Engineer: The target is the ACB domain-containing protein from an unclassified gammaproteobacterium.

Target sequence: MVAEELLLAFGDAKSKVSKLTSAPAPAAQLELYALFKQGEEGDVTGRRPAMAKVQERAKFDARREIKGMSKAEAIDKYIAKVNSLV

Starting antibody Fv, heavy chain then light chain, each numbered sequentially: VH: EVQLVESGGGLIQPGGSLRLSCAASGLTFDDHVDHWVRQAPGKGLEWVSVLFGNLFENYADSVKGRFTISRNNSKNTLYLQMNSLRAEDTAIYYCARHTEENYLSWGQGTLVTVSS VL: DIQMTQSPSSVSASVGDRVTITCRASQGIDDELAWYQQKPGKAPQLLIYAADNLHSGVPPRFSGSGSGTDFTLTITSLQPEDFASYYCQQNYDSRSMTFGGGTKVEIK

Predicted starting complex, target first:
């Protein structure tokens, strides 16, 4: 369960990311993606993509690294990461 | 099915440099996971480096700072730039590419000999 | 790095023998393990992928088993062409790759 105020801040952070004029480094993009998905959906599920599925595997692995993190913590970390990039 | 052919090996003095090439042919995807693996005479297989798509590269501690992996996707060619070569770098160097079924396709290898 | 402990380092065997080679990972790697055969002067060739999947063209006397940390390659009836070195290799860590130390299967 996530407080309404935090969900509003989450939405604001998502908007800030969409307005970035340059893409973050690949590691930062994967971190943002994983935190975003953890905040929205919780823990990653499904089969780990094979090695040759480069993007899918990298995304899956980034999410797996934060498996067990609460949605609220993921949203907090997402907001903090976004604010460090603006 | 991908076919891999290494080249650029040879005899070099300690402290020298070589660039290995690995030409890939056959049907390929834009992103690849490619490795260099070496085998010293009479020894086992030793991983050297990975290039994981365009996302990251990594190196074994024994070569970090001296070797650089790279790829030219338009030429479908993988490279290993080897600087500050040492006698212990003497080996057959293989390139290897992950298939969609999560195993490696190997080249035939190219010999690098580092000797005075 | 994930360490792969392979045993035995060598085995002396006769045609027709059953040979068992084991590989232990220093952490769980699910089924992301492959077995390779290497003959002198040749590149390694795939036998088994994803722990227990036989590669196309590999004789059915080869089989793989295991998951997590403990894996086994079995040759049920050794043939003359099977005298070679064998390596396990983990695919679990996308940032590195490690091989077992190898097992040399020699004629008795």
């Amino acid at each position: 369960m996530v407080a309404e105020e935090l969900l509003l801040a989450f939405g604001d952070a998502k908007s800030k990311v969409s307005k970035l004029t340059s893409a973050p480094a690949p590691a930062a993009q994967l971190e943002l993606y994983a935190l975003f998905k953890q905040g929205e959906e919780g823990d990653v599920t499904g089969r780990r993509p094979a090695m040759a599925k480069v993007q899918e595997r990298a995304k899956f692995d980034a999410r797996r690294e934060i498996k067990g993190m609460s949605k609220a913590e993921a949203i907090d970390k997402y907001i903090a990461k976004v604010n460090s990039l603006v | 099915e991908v076919q891999l052919v290494e080249s650029g090996g040879g005899l070099i003095q300690p402290g020298g440099s070589l660039r290995l090439s690995c030409a890939a042919s056959g049907l390929t995807f834009d992103d690849h996971v490619d490795h260099w693996v070496r085998q010293a005479p009479g020894k086992g297989l030793e991983w050297v480096s990975v290039l994981f798509g365009n996302l990251f590269e990594n190196y074994a501690d024994s070569v970090k700072g001296r070797f650089t992996i790279s790829r030219n996707n338009s030429k479908n060619t993988l490279y290993l730039q080897m600087n500050s070569l040492r006698a212990e770098d003497t080996a057959i160097y293989y390139c290897a590419r992950h298939t969609e079924e999560n195993y490696l396709s190997w080249g035939q290898g190219t010999l690098v000999t580092v000797s005075s | 790095d994930i360490q792969m402990t392979q045993s035995p380092s060598s085995v002396s065997a006769s045609v027709g023998d059953r040979v068992t080679i084991t590989c232990r990972a220093s952490q769980g790697i699910d089924d992301e393990l492959a077995w390779y055969q290497q003959k002198p002067g040749k590149a390694p060739q795939l036998l088994i992928y994803a722990a227990d999947n036989l590669h196309s063209g590999v004789p059915p006397r080869f089989s793989g088993s295991g998951s997590g940390t403990d894996f086994t390659l079995t040759i049920t009836s050794l043939q003359p062409e099977d005298f070679a070195s064998y390596y396990c290799q983990q695919n679990y860590d996308s940032r590195s790759m490690t091989f077992g130390g190898g097992t040399k299967v020699e004629i008795k």

Analyst: Structures and binding effects here are both computed from models, and no experiment has yet tested them.

Engineer: Start with heavy-chain G53Y/T99K. Gly53, in CDR2, only grazes target Val54, and Thr99, in CDR3, only grazes target Ala52. What does the double mutant do?

Analyst: Predicted affinity falls sharply, so the template stays as it is. The model finds no reliable placement for this mutant, so its new contacts can't be read. One possible reason is crowding, since Tyr53 puts a large ring where glycine has no side chain. The two edits come together, so neither can be blamed alone.

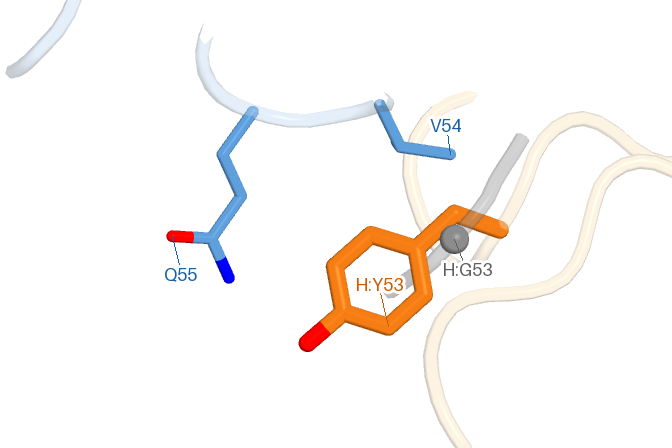
Close-up of heavy-chain G53Y, with the old side chain in gray, the new one in orange and target Val54 and Gln55 in blue. Here and below, any dashes link polar atoms that lie close in one sampled model; the text counts only contacts that most of the models share.

Engineer: Next is heavy-chain Y103R, late in CDR3. Tyr103 has no steady contact with the target. Does a positive charge there matter?

Analyst: Predicted affinity rises, and this mutant becomes the template. Arg103 doesn't touch the target steadily either. Elsewhere, heavy-chain Asn102 now packs against target Ala50 and light-chain Ser94 against Met51, while heavy-chain Leu55 loosens its hold on Val54. These small shifts don't clearly explain the gain.

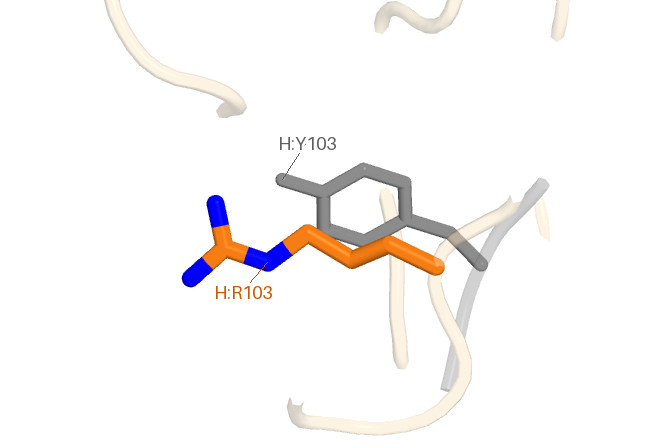
Close-up of heavy-chain Y103R, with no target residue near enough to be drawn.

Engineer: On the Arg103 template, take heavy-chain F29M/H98Q. Phe29, in CDR1, makes no steady target contact; His98, in CDR3, packs against target Met51.

Analyst: The predicted affinity of this double mutant drops steeply, and the template is kept. Its pose is too uncertain to say what Met29 or Gln98 touches. Glutamine lacks histidine's aromatic ring, which may matter beside Met51, but the paired edits leave the cause open.

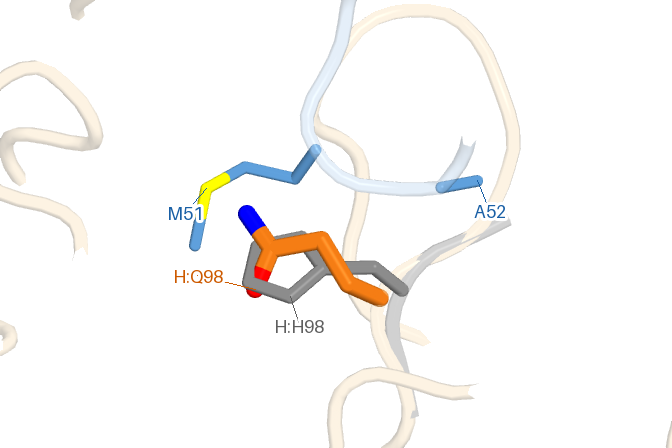
Close-up of heavy-chain H98Q, with the mutant laid onto the earlier design's pose beside target Met51 and Ala52.

Engineer: What about light-chain S94I? Ser94, in CDR3, hydrogen-bonds to target Arg48, Arg57 and Asp61 and packs against Met51.

Analyst: Predicted affinity falls, so Ser94 stays. Ile94 packs against Met51, Arg57, Ala58 and Asp61 but makes none of the hydrogen bonds. Light-chain Asp30 gains a salt bridge with target Arg64, yet the mutant still ranks lower. A greasy side chain is probably a poor match for surroundings this polar and charged.

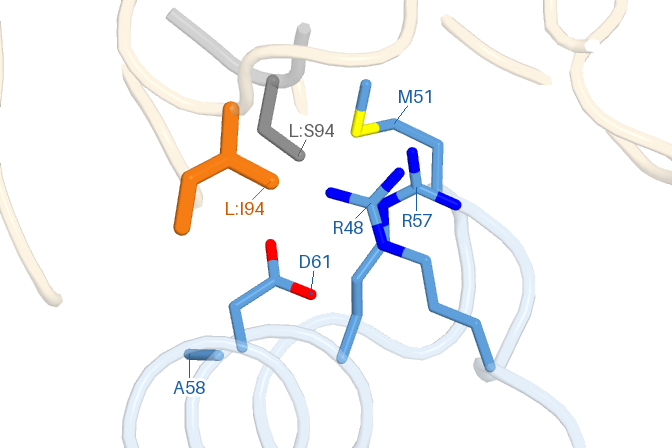
Close-up of light-chain S94I with target Arg48, Met51, Arg57, Ala58 and Asp61.

Engineer: Then heavy-chain F29W/N102Y. Phe29 still has no steady target contact. Asn102, in CDR3, packs against target Ala50, and its side chain hydrogen-bonds to the backbone of Met51.

Analyst: This one loses predicted affinity, and the template doesn't change. Tyr102 keeps the packing on Ala50 but not the hydrogen bond to Met51, while Trp29 makes no steady contact. The missing hydrogen bond may contribute, though the effect of Trp29 can't be separated out.

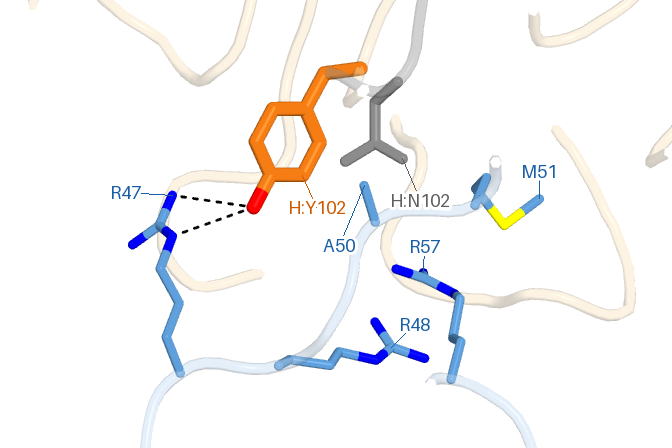
Close-up of heavy-chain N102Y with target Arg47, Arg48, Ala50, Met51 and Arg57.

Engineer: Now one edit on each chain: heavy-chain F52I with light-chain Y92N. Phe52, in CDR2, packs against target Met51, Val54 and Arg57. Tyr92, in CDR3, hydrogen-bonds to Arg48 through its backbone, and also hydrogen-bonds to and packs against Arg64.

Analyst: A sharp fall in predicted affinity, so both original residues remain. No dependable pose emerges, and the new contacts are unknown. Both edits remove an aromatic ring from a surface rich in arginine, which plausibly hurts, but the pair doesn't show which loss matters more.

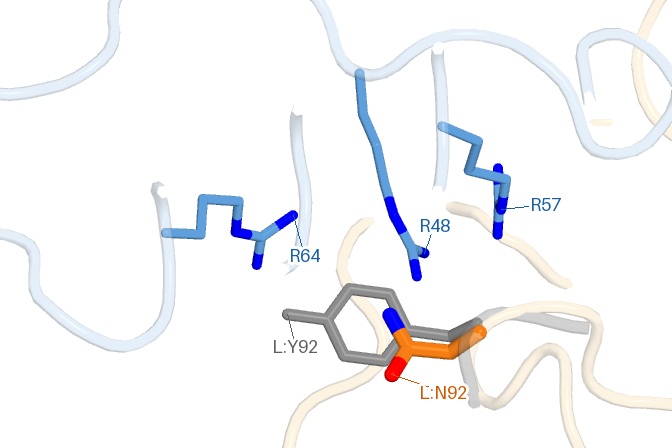
Close-up of light-chain Y92N with target Arg48, Arg57 and Arg64.

Engineer: Consider heavy-chain L55F/H98Y. Leu55, in CDR2, lies loosely against target Pro26, Val54, Gln55 and Ala58; His98 packs against Met51.

Analyst: Predicted affinity rises, and the double mutant becomes the new template. Phe55 packs firmly against Pro26, Leu30, Val54, Gln55 and Ala58, and Tyr98 keeps the contact with Met51. Heavy-chain Val33 also reaches Val54, and Glu101 gains a backbone-to-backbone hydrogen bond with Ala52. The larger ring at position 55 likely fills this mostly nonpolar patch better, but the gain belongs to the pair.

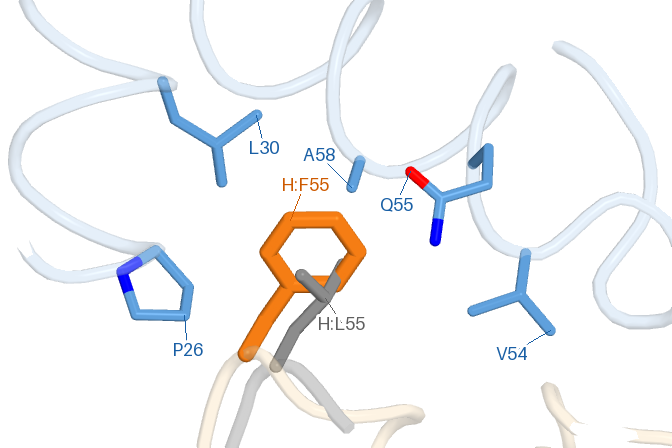
Close-up of heavy-chain L55F with target Pro26, Leu30, Val54, Gln55 and Ala58.

Engineer: With Phe55 and Tyr98 in the template, return to the light chain for S94R. Ser94 now hydrogen-bonds to target Arg48, Arg57 and Asp61.

Analyst: The mutant's predicted affinity falls, and serine is retained. Arg94 forms a salt bridge with Asp61 but gives up the hydrogen bonds to the two arginines. A likely problem is repulsion, because the new positive charge sits near Arg48 and Arg57.

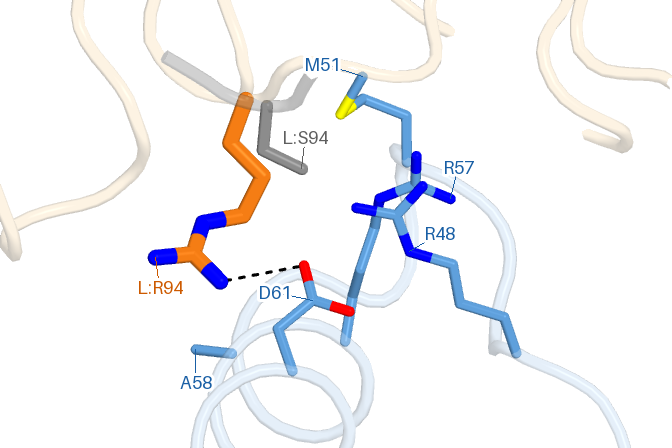
Close-up of light-chain S94R with target Arg48, Met51, Arg57, Ala58 and Asp61.

Engineer: Heavy-chain F55S/Y98W comes next. Phe55 covers Pro26, Leu30, Val54, Gln55 and Ala58 on the target, and Tyr98 packs against Met51.

Analyst: Predicted affinity falls sharply; the template stands. Ser55 has no steady target contact, whereas Trp98 still packs against Met51. Val33's contact with Val54 and Glu101's hydrogen bond with Ala52 disappear too. Serine is probably too small and polar to cover the patch, although Trp98 may share the blame.

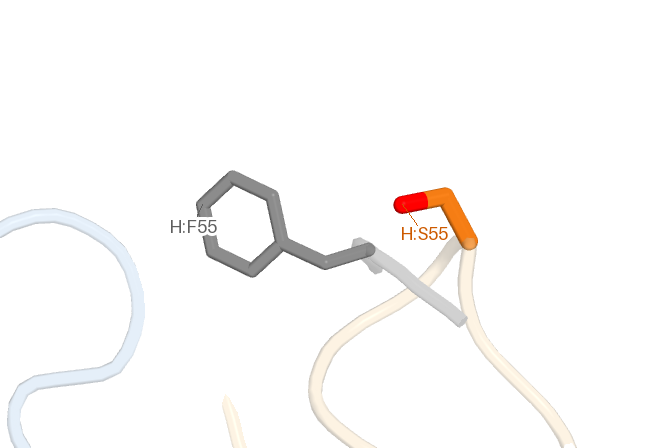
Close-up of heavy-chain F55S, with the old binder laid onto the new pose and no target residue near enough to be drawn.

Engineer: And heavy-chain F55W alone, starting from those same Phe55 contacts?

Analyst: Predicted affinity holds about level, so Phe55 is carried on. Trp55 packs against Pro26, Leu30, Gln55 and Ala58 and adds a hydrogen bond to Gln55, but no longer packs against Val54. Either large aromatic ring seems able to cover this patch.

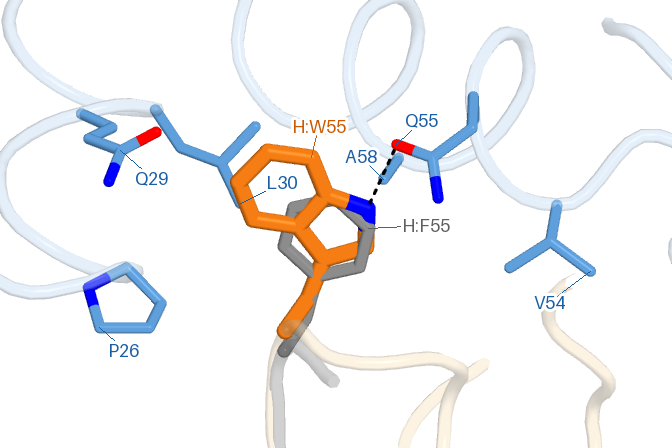
Close-up of heavy-chain F55W with target Pro26, Gln29, Leu30, Val54, Gln55 and Ala58.

Engineer: Try heavy-chain N102W with light-chain D31E. Asn102 packs against target Ala50 and hydrogen-bonds to the backbone of Met51; Asp31, in CDR1, forms a salt bridge with Arg47.

Analyst: Predicted affinity drops a long way, and neither edit is kept. Trp102 packs against Ala50, Met51 and Arg57 without the hydrogen bond. Glu31 carries the same charge as aspartate but makes no steady contact. Losing both polar links may outweigh the added packing; their separate shares are unknown.

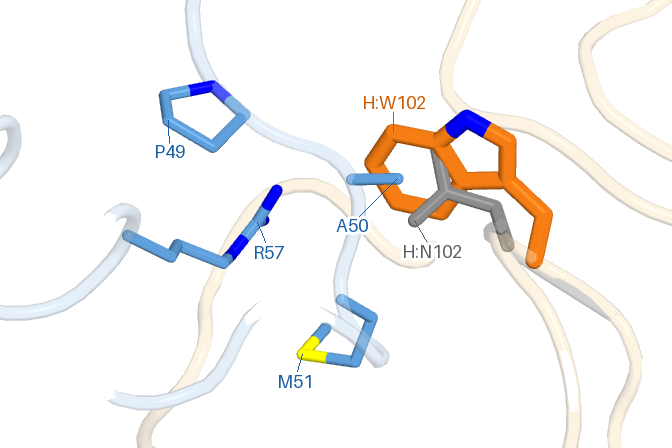
Close-up of heavy-chain N102W with target Pro49, Ala50, Met51 and Arg57.

Engineer: Light-chain E32W is a single edit in CDR1. Glu32 forms salt bridges with target Arg48 and Arg57.

Analyst: That mutant shows a sharp fall in predicted affinity, so Glu32 stays. Trp32 packs against Arg48, Ala50 and Arg57, but it has no negative charge to pair with the two arginines. That lost charge is the likeliest reason.

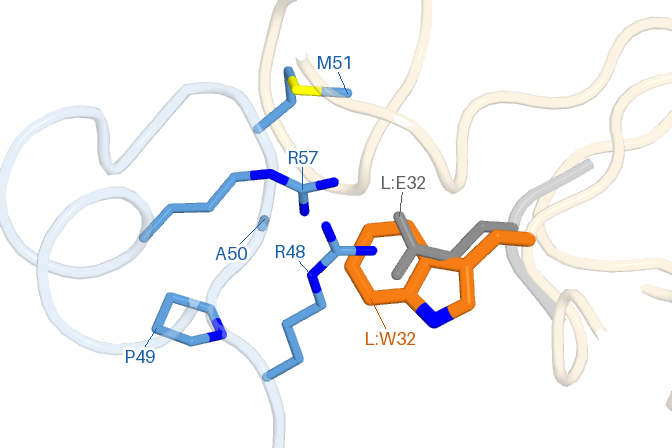
Close-up of light-chain E32W with target Arg48, Pro49, Ala50, Met51 and Arg57.

Engineer: How does light-chain N91Q behave? Asn91, in CDR3, hydrogen-bonds to target Arg57 through its backbone.

Analyst: Predicted affinity is essentially unchanged, and the template keeps Asn91. Gln91 makes the same backbone hydrogen bond to Arg57. Since the side chain isn't the part making that contact, a similar polar one probably changes little.

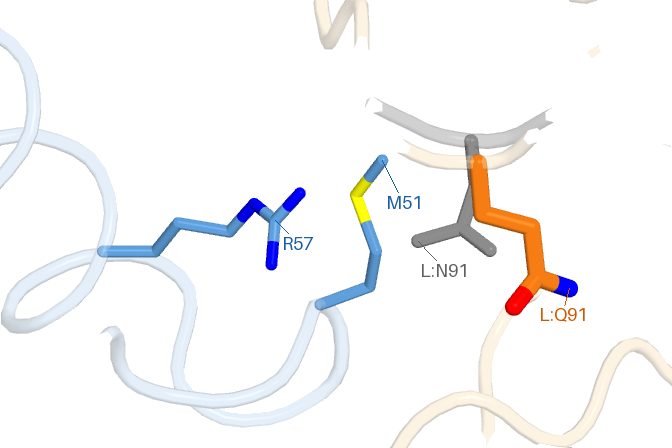
Close-up of light-chain N91Q with target Met51 and Arg57.

Engineer: Heavy-chain V33Y/E100Q, then. Val33, in CDR1, packs against target Met51 and Val54, and Glu100, in CDR3, just brushes Ala52.

Analyst: Predicted affinity falls sharply, leaving the template in place. The modeled pose is too unsure to give new contacts. Tyr33 may be too large for the space valine fills, but E100Q also removes a negative charge, and the two effects can't be told apart.

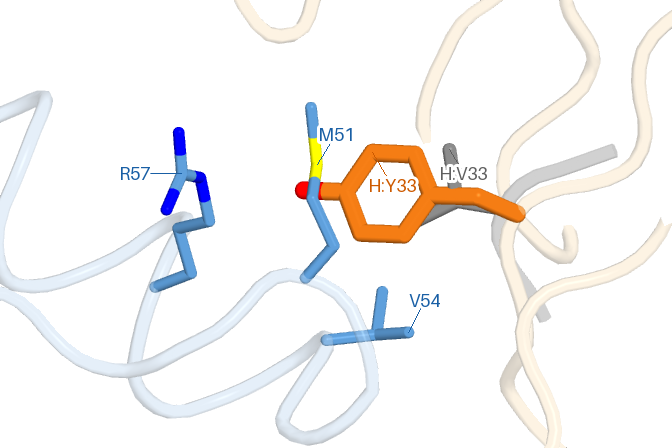
Close-up of heavy-chain V33Y, with the mutant laid onto the earlier design's pose beside target Met51, Val54 and Arg57.

Engineer: What of heavy-chain N54M, in CDR2, where Asn54 lightly touches target Pro26?

Analyst: There is little change in predicted affinity, and Asn54 is kept. Met54 touches Pro26 just as lightly, so this position probably adds little to the interface.

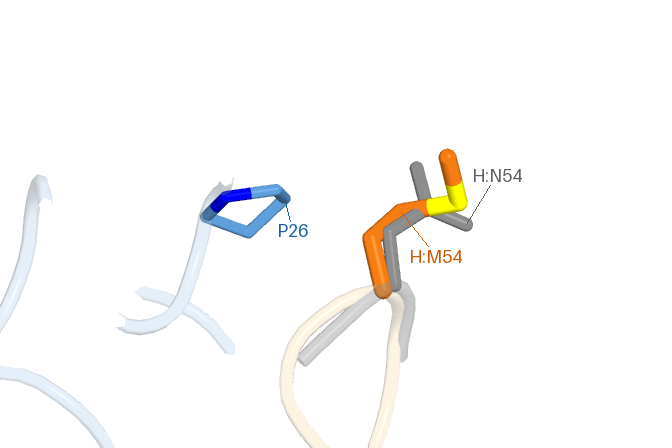
Close-up of heavy-chain N54M with target Pro26.

Engineer: Back to light-chain position 94, with S94T. The template's Ser94 hydrogen-bonds to Arg48, Arg57 and Asp61.

Analyst: Predicted affinity stays roughly where it was, and so does the template. Thr94 packs against Met51 and Arg57, with none of serine's hydrogen bonds in the model. Those bonds therefore may not be decisive; threonine is still small, polar and uncharged, which may be enough here.

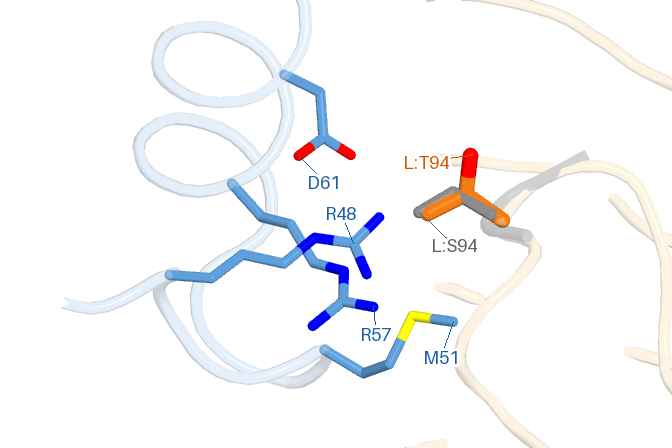
Close-up of light-chain S94T with target Arg48, Met51, Arg57 and Asp61.

Engineer: Heavy-chain F52M tests Phe52 by itself. It packs against target Val54, Arg57 and Ala58.

Analyst: Predicted affinity falls sharply, and Phe52 remains. The mutant has no trustworthy pose, so Met52's contacts are unknown. Methionine is nonpolar but has no aromatic ring, which suggests that the ring itself matters beside Arg57.

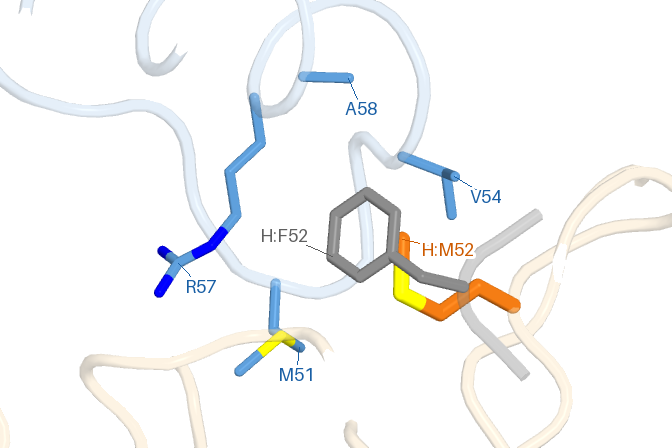
Close-up of heavy-chain F52M with target Met51, Val54, Arg57 and Ala58.

Engineer: Which design stands best overall, and what separates it from the start?

Analyst: The best is the template carrying heavy-chain Y103R/L55F/H98Y. Its predicted affinity is far above the starting design's, though its modeled interface is only moderately confident.

Final design, heavy chain then light chain: VH: EVQLVESGGGLIQPGGSLRLSCAASGLTFDDHVDHWVRQAPGKGLEWVSVLFGNFFENYADSVKGRFTISRNNSKNTLYLQMNSLRAEDTAIYYCARYTEENRLSWGQGTLVTVSS VL: DIQMTQSPSSVSASVGDRVTITCRASQGIDDELAWYQQKPGKAPQLLIYAADNLHSGVPPRFSGSGSGTDFTLTITSLQPEDFASYYCQQNYDSRSMTFGGGTKVEIK

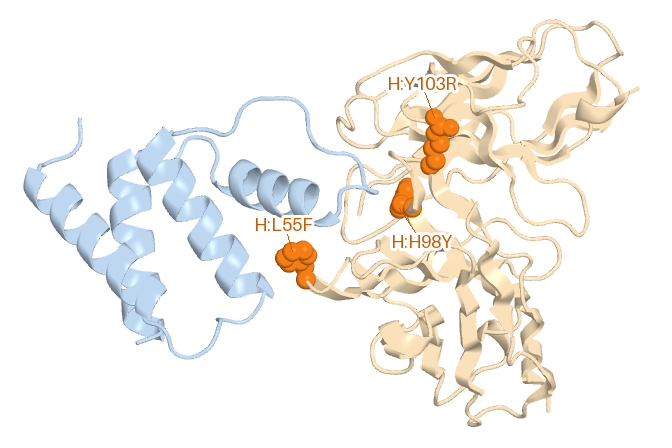
The whole final complex, with the target in pale blue, the binder in pale orange and the side chains that differ from the start as orange spheres.

Engineer: So what does this target want from a binder?

Analyst: The predictions favor a heavy chain that covers the nonpolar patch and a light chain that answers the arginines.

On the heavy chain, position 55 favors a large aromatic: Phe and Trp score alike, while Ser appears only in a pair that does badly. Position 52 favors Phe, since Met alone fails and Ile fails alongside another edit. Position 98 accepts Tyr against Met51, but its own share is never isolated. Asn102 looks worth keeping for its hydrogen bond to Met51's backbone, although both replacements come with second edits. Val33 is also best left alone, with the same caution. Arg103 helps for reasons the contacts don't reveal.

On the light chain, Glu32 is the clearest need: a negative charge facing Arg48 and Arg57. Asp31, paired with Arg47, and Tyr92, against Arg64, look useful but are tested only in combination. Position 94 favors something small and polar, Ser or Thr, over Ile or Arg. Position 91 tolerates Asn or Gln, as its contact comes from the backbone.

What to avoid is trading the negative charge at light-chain 32 for aromatic bulk, adding positive charge near the arginines at light-chain 94, or giving up the aromatic ring at heavy-chain 52.